The target, UPF0102 protein FTW19_04170 from Acidobacteriota: MPGLQQHTLLWLEQLASMLGRRPSQPKHLRVGERGEDAAFWHLRRHGYTVVARRWRWAGVPGGDVDIIAWHGPTLCFIEVKTRSKRDLVPAEFAVDDPKQRMLRRLASAYVRHFPDKVRDSIVIRFDVVSVYLNETACELMEGAF

The starting design, a 66-residue minibinder: SRAEIRAAAQELIEEGDRRFFDEDVEPPEDDGGSPMLASMYAQLREALEDGNLALVRLLVEIIRSQ

Predicted starting complex, target first:
């Protein structure tokens, strides 16, 4: 029987699978995943290293972080918003205050998994990626909140 | 130098494979540190593949401090 706690095992499995270790999987694209996939490739083209997608934590129920990625040494918690038109609400207004608080709680939970002595040196940031599927375009707003 | 950072990362990635990710390796016990360390080796591999040398340097320092 495995000696690992269920939480720890699930975290490792989530991290490994979110690192893009499934290149041979069938290309069944769910509608919601098209926006997140576009954001993923846009981030990689702009120098981000993605380490998790749809990350959840039991202590913060009812929400997840769409993408967790490093931009250089900065750990970014990224919200993906799929939009049809650019002339609607700007991306920085797309994350309301309750959602921002939830994302900050999830970010704190993620960072607590790092060793204590390096935790204070990790710079975190919250970004928004707006995906315009009709235009095949993405807009990245670093430090949106 | 960049070559030294890449070489150090490669050595640690191979160590991580031997310790955590080889098919024959028993999953680590939850002793408060081993699952976190395995995660950092996995992130180091991804950082190196992406050419994110700033992150590679950070992760090498963290792993070696353990």
């Amino acid at each position: 029987m495995p000696g690992l706690q269920q939480h720890t095992l699930l975290w490792l499995e989530q991290l490994a699978s979110m690192l893009g270790r499934r290149p041979s999987q069938p290309k069944h694209l769910r509608v919601g995943e098209r926006g997140e996939d576009a954001a993923f490739w846009h981030l990689r083209r702009h120098g981000y290293t993605v380490v998790a997608r749809r990350w959840r934590w039991a202590g913060v129920p009812g929400g997840d972080v769409d993408i967790i990625a490093w931009h250089g040494p900065t750990l970014c918690f990224i919200e993906v918003k799929t939009r049809s038109k650019r002339d609607l609400v700007p991306a920085e207004f797309a994350v309301d205050d309750p959602k921002q608080r939830m994302l900050r709680r999830l970010a704190s939970a993620y960072v607590r998994h790092f060793p204590d002595k390096v935790r204070d040196s990790i710079v975190i940031r919250f970004d928004v990626v707006s995906v315009y599927l009709n235009e095949t375009a993405c807009e990245l707003m670093e430090g949106a909140f | 130098s960049r070559a030294e950072i890449r070489a150090a990362a490669q050595e640690l990635i191979e160590e991580g494979d031997r310790r955590f990710f080889d098919e024959d390796v028993e999953p680590p016990e939850d002793d408060g540190g081993s699952p976190m360390l395995a995660s950092m080796y996995a992130q180091l591999r991804e950082a190196l593949e992406d050419g994110n040398l700033a992150l590679v340097r950070l992760l090498v320092e963290i792993i070696r401090s353990q």

The site combined the target's strand residues Thr49, Val51 and Trp70 with a largely nonpolar patch from Tyr110 to Val118. From binder helix 2, Met36 and Met40 lay against target His113 and Phe114, while Gln43 hydrogen-bonded to target Trp70 and Tyr110. From helix 3, Leu55 and Leu58 covered target Trp70, and Ile62 met target Pro115 and Val118. All structures and binding effects here were computed rather than measured, and may be mistaken.

The first variant, D30Q/A47R/L58V, greatly underperformed the start in silico. No reliable pose emerged, leaving the cause uncertain. Valine may have been too short to replace binder Leu58 against target Trp70, or arginine too large where binder Ala47 had grazed target Thr49.

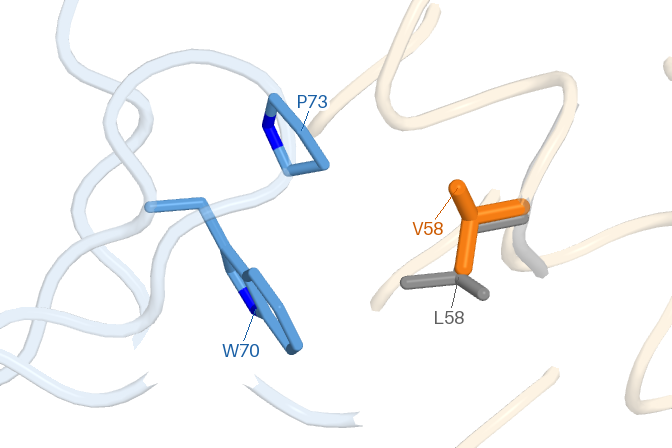
L58V overlaid on the earlier pose near target Trp70 and Pro73, with the old side chain gray, the new one orange and target residues blue. Throughout, dashed lines are the polar contacts of just the one model drawn; some don't hold up in repeat predictions, and the text doesn't count them.

M36H/L55Y was predicted to be damaging, and its placement was unresolved. Binder Met36 had rested on target His113, and binder Leu55 on target Thr49 and Trp70. Both replacements put rigid, more polar rings where aliphatic chains had fitted, which may have disturbed that packing.

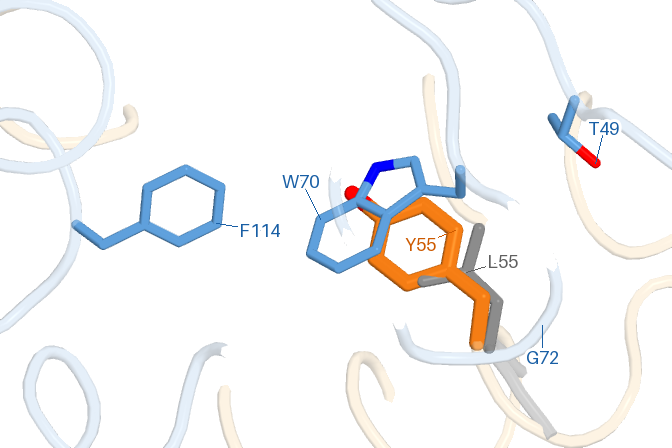
L55Y overlaid on the earlier pose, with target Thr49, Trp70, Gly72 and Phe114.

D30E/I62L was predicted to be tolerated, about level with the start, which remained the running best. Binder position 30 had no lasting contact either way, and Leu62 kept target Val118 but lost Pro115. The binder shifted, gaining target Thr8, Trp11 and Gln14 while giving up contacts at Gly72 and Pro73, so gains and losses may have cancelled.

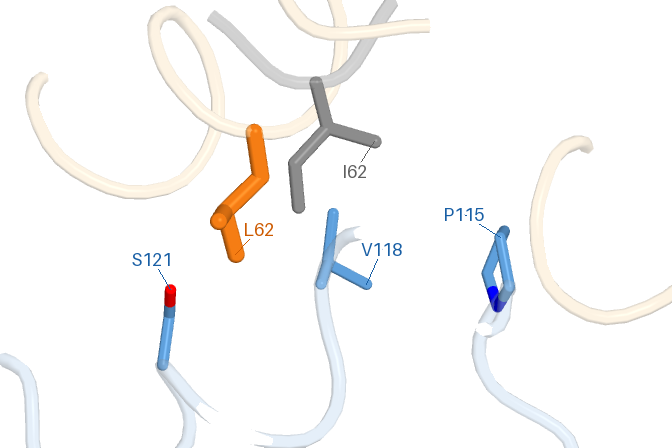
I62L beside target Pro115, Val118 and Ser121.

With E46Q/N52L, the design underperformed badly in silico and could not be placed reliably. Binder Asn52 had hydrogen-bonded to the backbone of target Gly72, which a leucine side chain cannot do. Binder Glu46, which had lain against target Thr49, also lost its charge. Either change could have mattered.

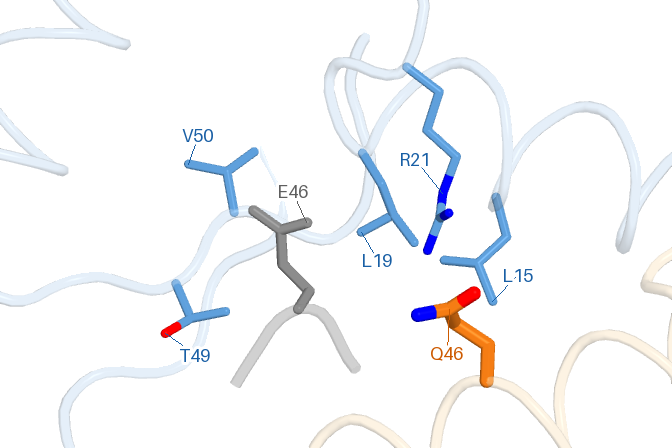
E46Q overlaid on the earlier pose, with target Leu15, Leu19, Arg21 and Thr49.

D30E/A42L outperformed the start in silico and became the running best. Binder Ala42 had only brushed target Leu19, whereas Leu42 settled against target Leu15. The pose shifted, bringing binder Phe20 onto target Trp11 and binder Pro27 onto target His7 and Thr8, although the bond to target Gly72 was lost. Since Glu30 still had no regular partner, the larger nonpolar side chain at 42 was the likelier contributor, though it was not tested alone.

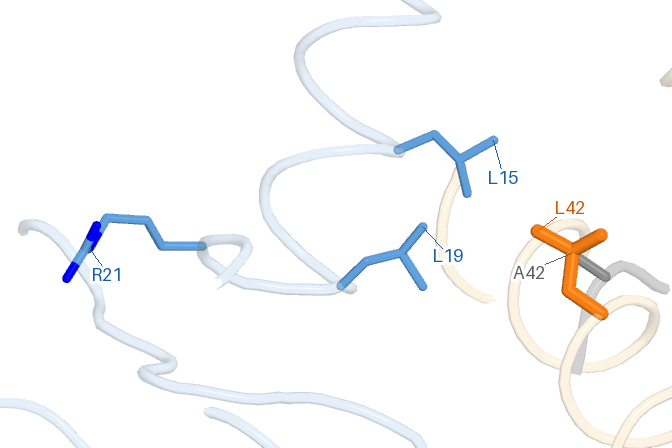
A42L with target Leu15, Leu19 and Arg21.

The prediction for M40Y/N52H was severe damage, with no dependable pose. Binder Met40 had nestled against target Phe114 and Pro115, where a stiff tyrosine might not fit. Binder Asn52 had by now been hydrogen-bonding to target Thr49, and histidine may not have matched its geometry.

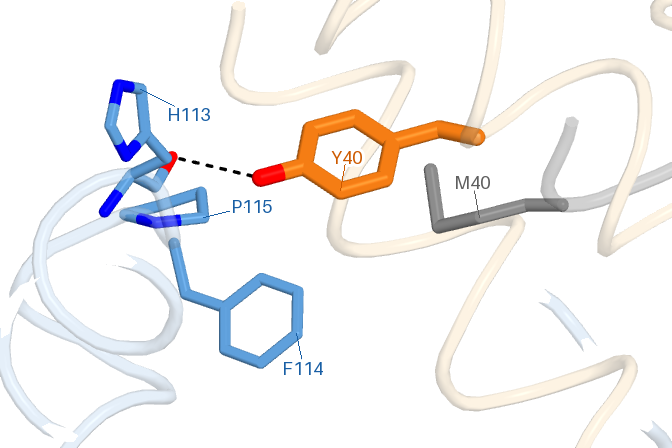
M40Y near target His113, Phe114 and Pro115.

M36V/A54D underperformed the running best in silico. Binder Met36 had spanned target Met18, His113 and Phe114, but the shorter valine reached only His113. Binder Asp54 kept alanine's contact with target Gly72, at the possible cost of partly burying a charge. New contacts with target Trp11 and Thr49 apparently did not compensate.

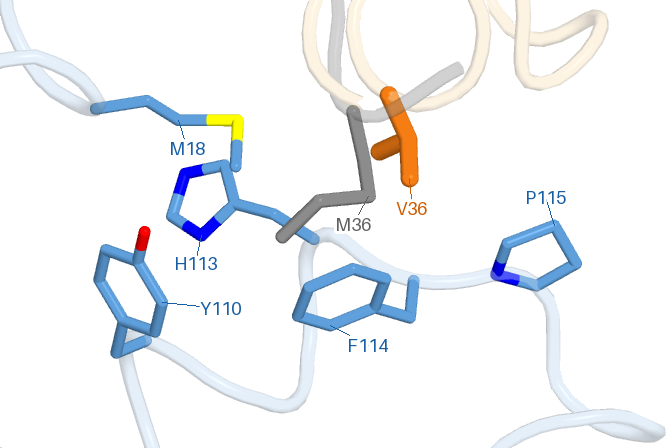
M36V among target Met18, Tyr110, His113 and Phe114.

N52Q/S65A was predicted to be advantageous and was carried forward. At binder position 52, the longer amide exchanged a hydrogen bond to target Thr49 for one to the backbone of target Gly47. Position 65 traded a backbone hydrogen bond with target Lys117 for packing against that residue and Pro115. The binder also moved, bringing its Leu59 and Ile62 onto target Trp70 while shedding contacts with target His7 and Trp11. The benefit may have come from this resettling as a whole.

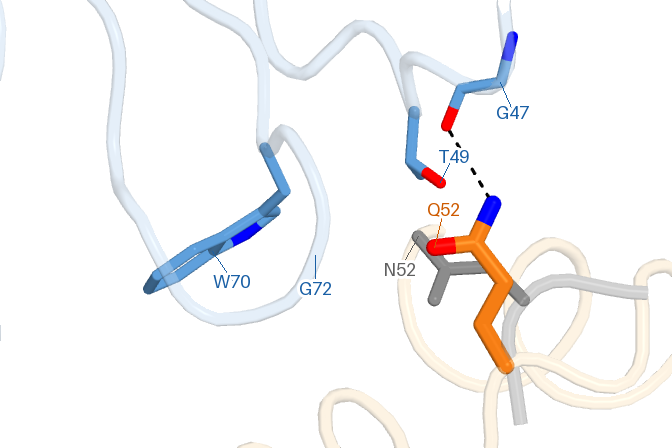
N52Q with target Gly47, Thr49, Trp70 and Gly72.

S34L/Q43R/L59I underperformed by a wide margin in silico and gave no trustworthy pose. Binder Gln43 had sat against target Val51 while hydrogen-bonding to Trp70, a niche that might exclude a longer, charged arginine. Binder Leu59 had also touched target Trp70, and binder Ser34 had skimmed target Trp11, so the blame could not be assigned.

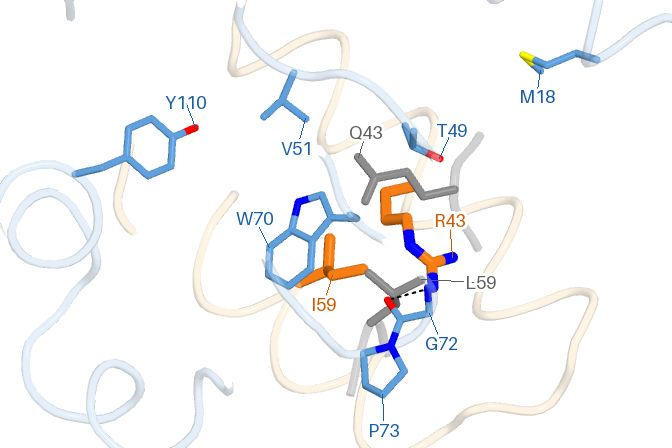
Q43R/L59I near target Val51, Trp70, Pro73 and Tyr110.

L55E/L58Q was predicted to be highly damaging, leaving the binding mode undefined. The two binder leucines had covered target Trp70 and the neighbouring Gly72 and Pro73. Charged and polar groups are costly to take out of water, so they probably made poor substitutes on this surface.

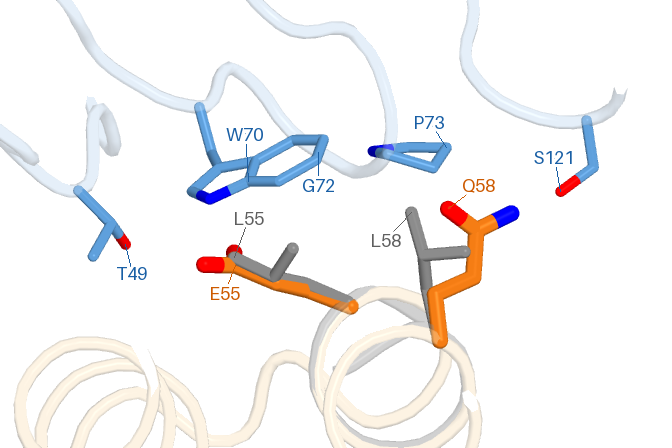
L55E/L58Q overlaid on the earlier pose, with target Thr49, Trp70, Gly72 and Pro73.

A3E/P28I/P35I outperformed the running best in silico and took its place. Binder Pro35 had contacted target Trp11; in the shifted pose, Ile35 lay against Leu15, Met18 and Leu19 on the target's N-terminal helix. Binder Met36 and Ser39 gained contacts on that helix too. Isoleucine plausibly suited this greasy face, and it restored a backbone NH within binder helix 2. Binder Ile28 only grazed target Leu15 and Glu3 made no lasting contact, though neither could be ruled out as a contributor.

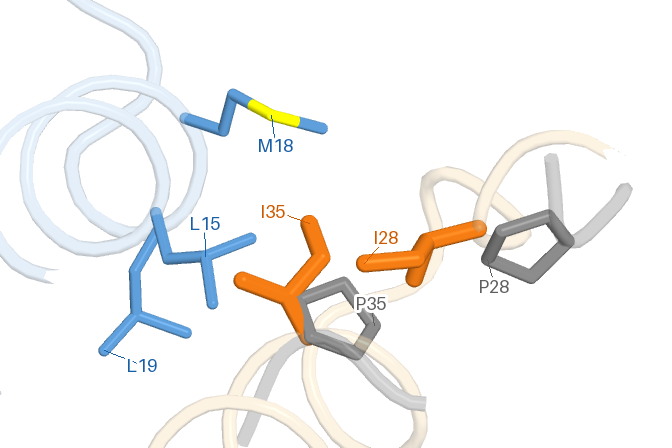
P28I/P35I with target Leu15, Met18 and Leu19, the old binder overlaid on the new pose.

Heavy damage was predicted for Q43M/I62V, which lacked a credible pose. Methionine could not reproduce the hydrogen bonds from binder Gln43 to target Trp70 and Tyr110. Valine also removed a carbon from binder Ile62, which had spanned target Phe114, Pro115 and Val118. Two anchors may therefore have weakened together.

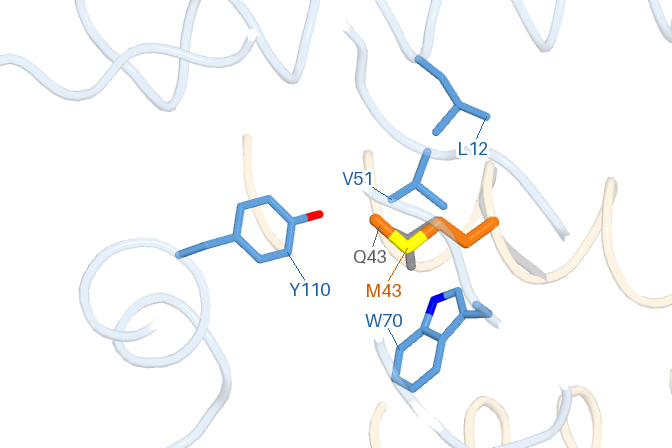
Q43M overlaid on the earlier pose, with target Leu12, Val51, Trp70 and Tyr110.

G32E/D50G/Q66A was predicted to be advantageous and became the running best. Binder Gly32 had scarcely reached target Leu19 and His113, while glutamate supplied a side chain that leaned on both. Binder Asp50's salt bridge to target Arg44 and hydrogen bond to Thr49 disappeared, and position 66 kept only a light touch on target Pro115. The new packing may have outweighed these losses, but the contacts explained the result only in part.

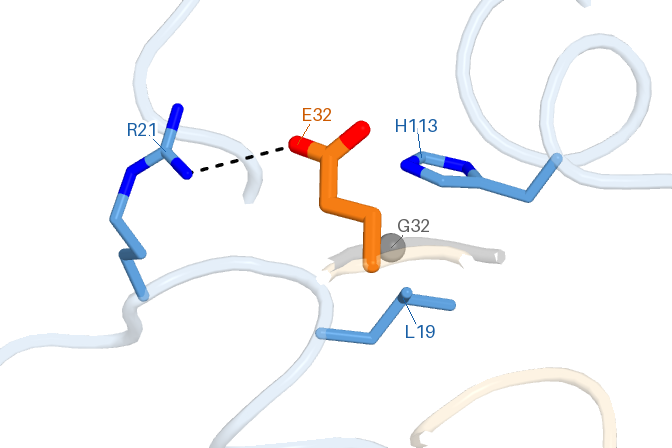
G32E beside target Leu19, Arg21 and His113.

In silico, I35P/M36P/S39D underperformed sharply. These binder positions had together engaged target Leu15, Met18, Leu19, Tyr110, His113 and Phe114. Afterwards only a faint contact between binder Pro35 and target Tyr110 was left of this patch, and the shifted binder's Leu42 lost target Thr8 and Leu12. Consecutive prolines probably distorted helix 2, and aspartate was an unlikely partner for target Leu15.

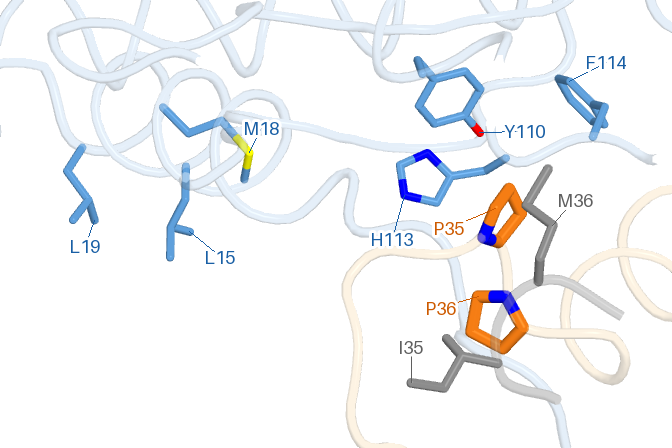
I35P/M36P with target Leu15, Met18, Leu19, Tyr110, His113 and Phe114.

L58W/I62V was predicted to be strongly damaging. Binder Trp58 kept target Trp70 but exchanged Pro73 for Ile122. Binder Val62 lost target Phe114 and Val118 and hardly reached Pro115, and the altered pose took binder Leu59 off target Trp70. Extra bulk at one position apparently could not make up for a shorter side chain a turn away, and may itself have displaced the helix.

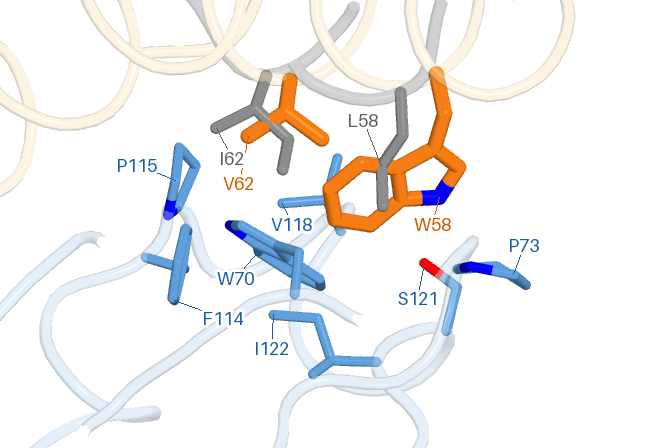
L58W/I62V among target Trp70, Pro73, Phe114, Pro115, Val118 and Ile122.

L58A/I62F underperformed the running best by a large margin in silico, without a convincing pose. Alanine probably left a gap where binder Leu58 had met target Trp70 and Pro73. Phenylalanine may have overfilled the space that binder Ile62 had occupied against target Phe114, Pro115 and Val118.

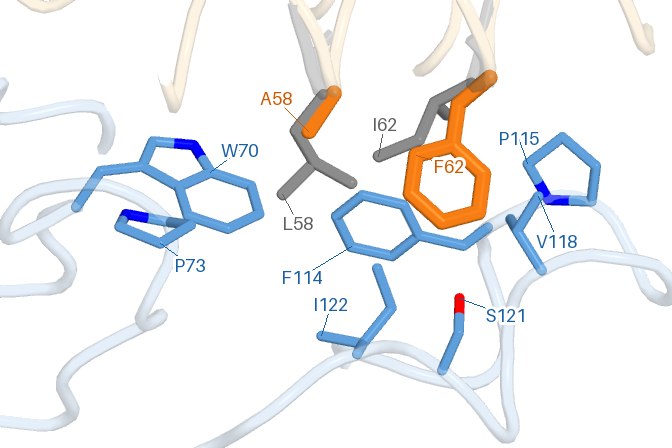
L58A/I62F overlaid on the earlier pose, with target Trp70, Pro73, Phe114, Pro115 and Val118.

L55F/A65L was predicted to be very damaging, and its position on the target was uncertain. Binder Leu55 had fitted against target Thr49 and Trp70, while binder Ala65 had lightly touched target Pro115, Lys117 and Val118. Both replacements added volume, making crowding a plausible cause.

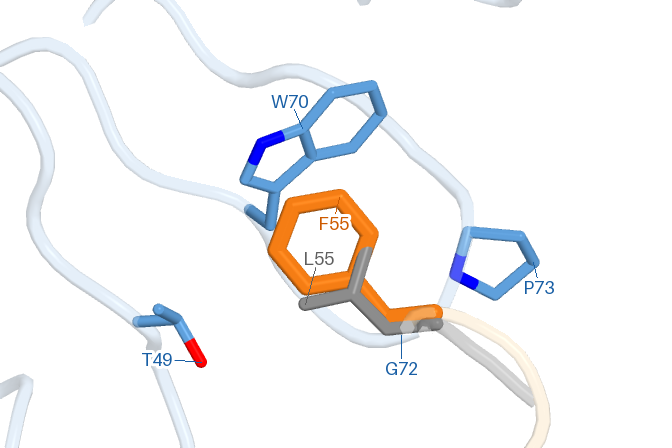
L55F overlaid on the earlier pose, with target Thr49, Trp70, Gly72 and Pro73.

The overall best design carried A3E/P28I/D30E/G32E/P35I/A42L/D50G/N52Q/S65A/Q66A. It far outperformed the start in silico, and its interface was predicted with confidence.

Its sequence: SREEIRAAAQELIEEGDRRFFDEDVEPIEEDEGSIMLASMYLQLREALEGGQLALVRLLVEIIRAA

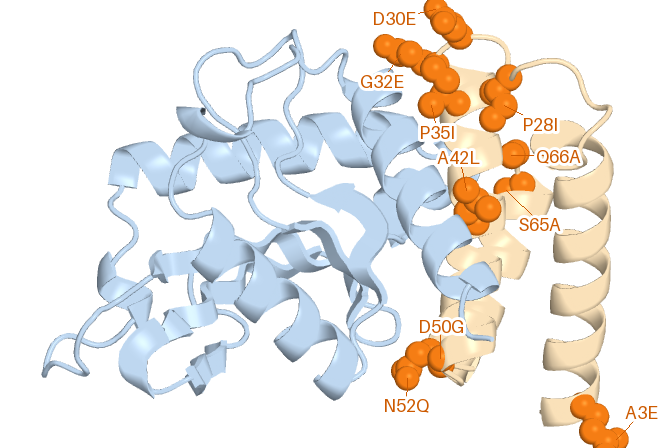
The final complex, with the target pale blue, the binder pale orange and side chains that differ from the start as orange spheres.

The predictions favored a binder that covered the target's N-terminal helix as well as the surfaces around its Trp70 and Phe114. On binder helix 2, that meant sizeable aliphatic residues at 35 and 42, flexible methionines at 36 and 40, and a side chain at 32 long enough to reach target Leu19 and His113. Binder Gln43 supplied a neutral amide for hydrogen bonds to target Trp70 and Tyr110, and an amide also suited loop position 52. On helix 3, the preference was for medium aliphatic residues: leucines at 55, 58 and 59 around target Trp70, and isoleucine at 62, where leucine appeared tolerable. The salt bridge from binder position 50 was dispensable.

Because replacements always came in groups, the warnings for individual positions are inferences. On the binder, the predictions argued against aromatic or polar residues at 55 and 58, shorter side chains at 36, 58 and 62, rings at 40 and 62, replacing Gln43, and consecutive prolines in helix 2.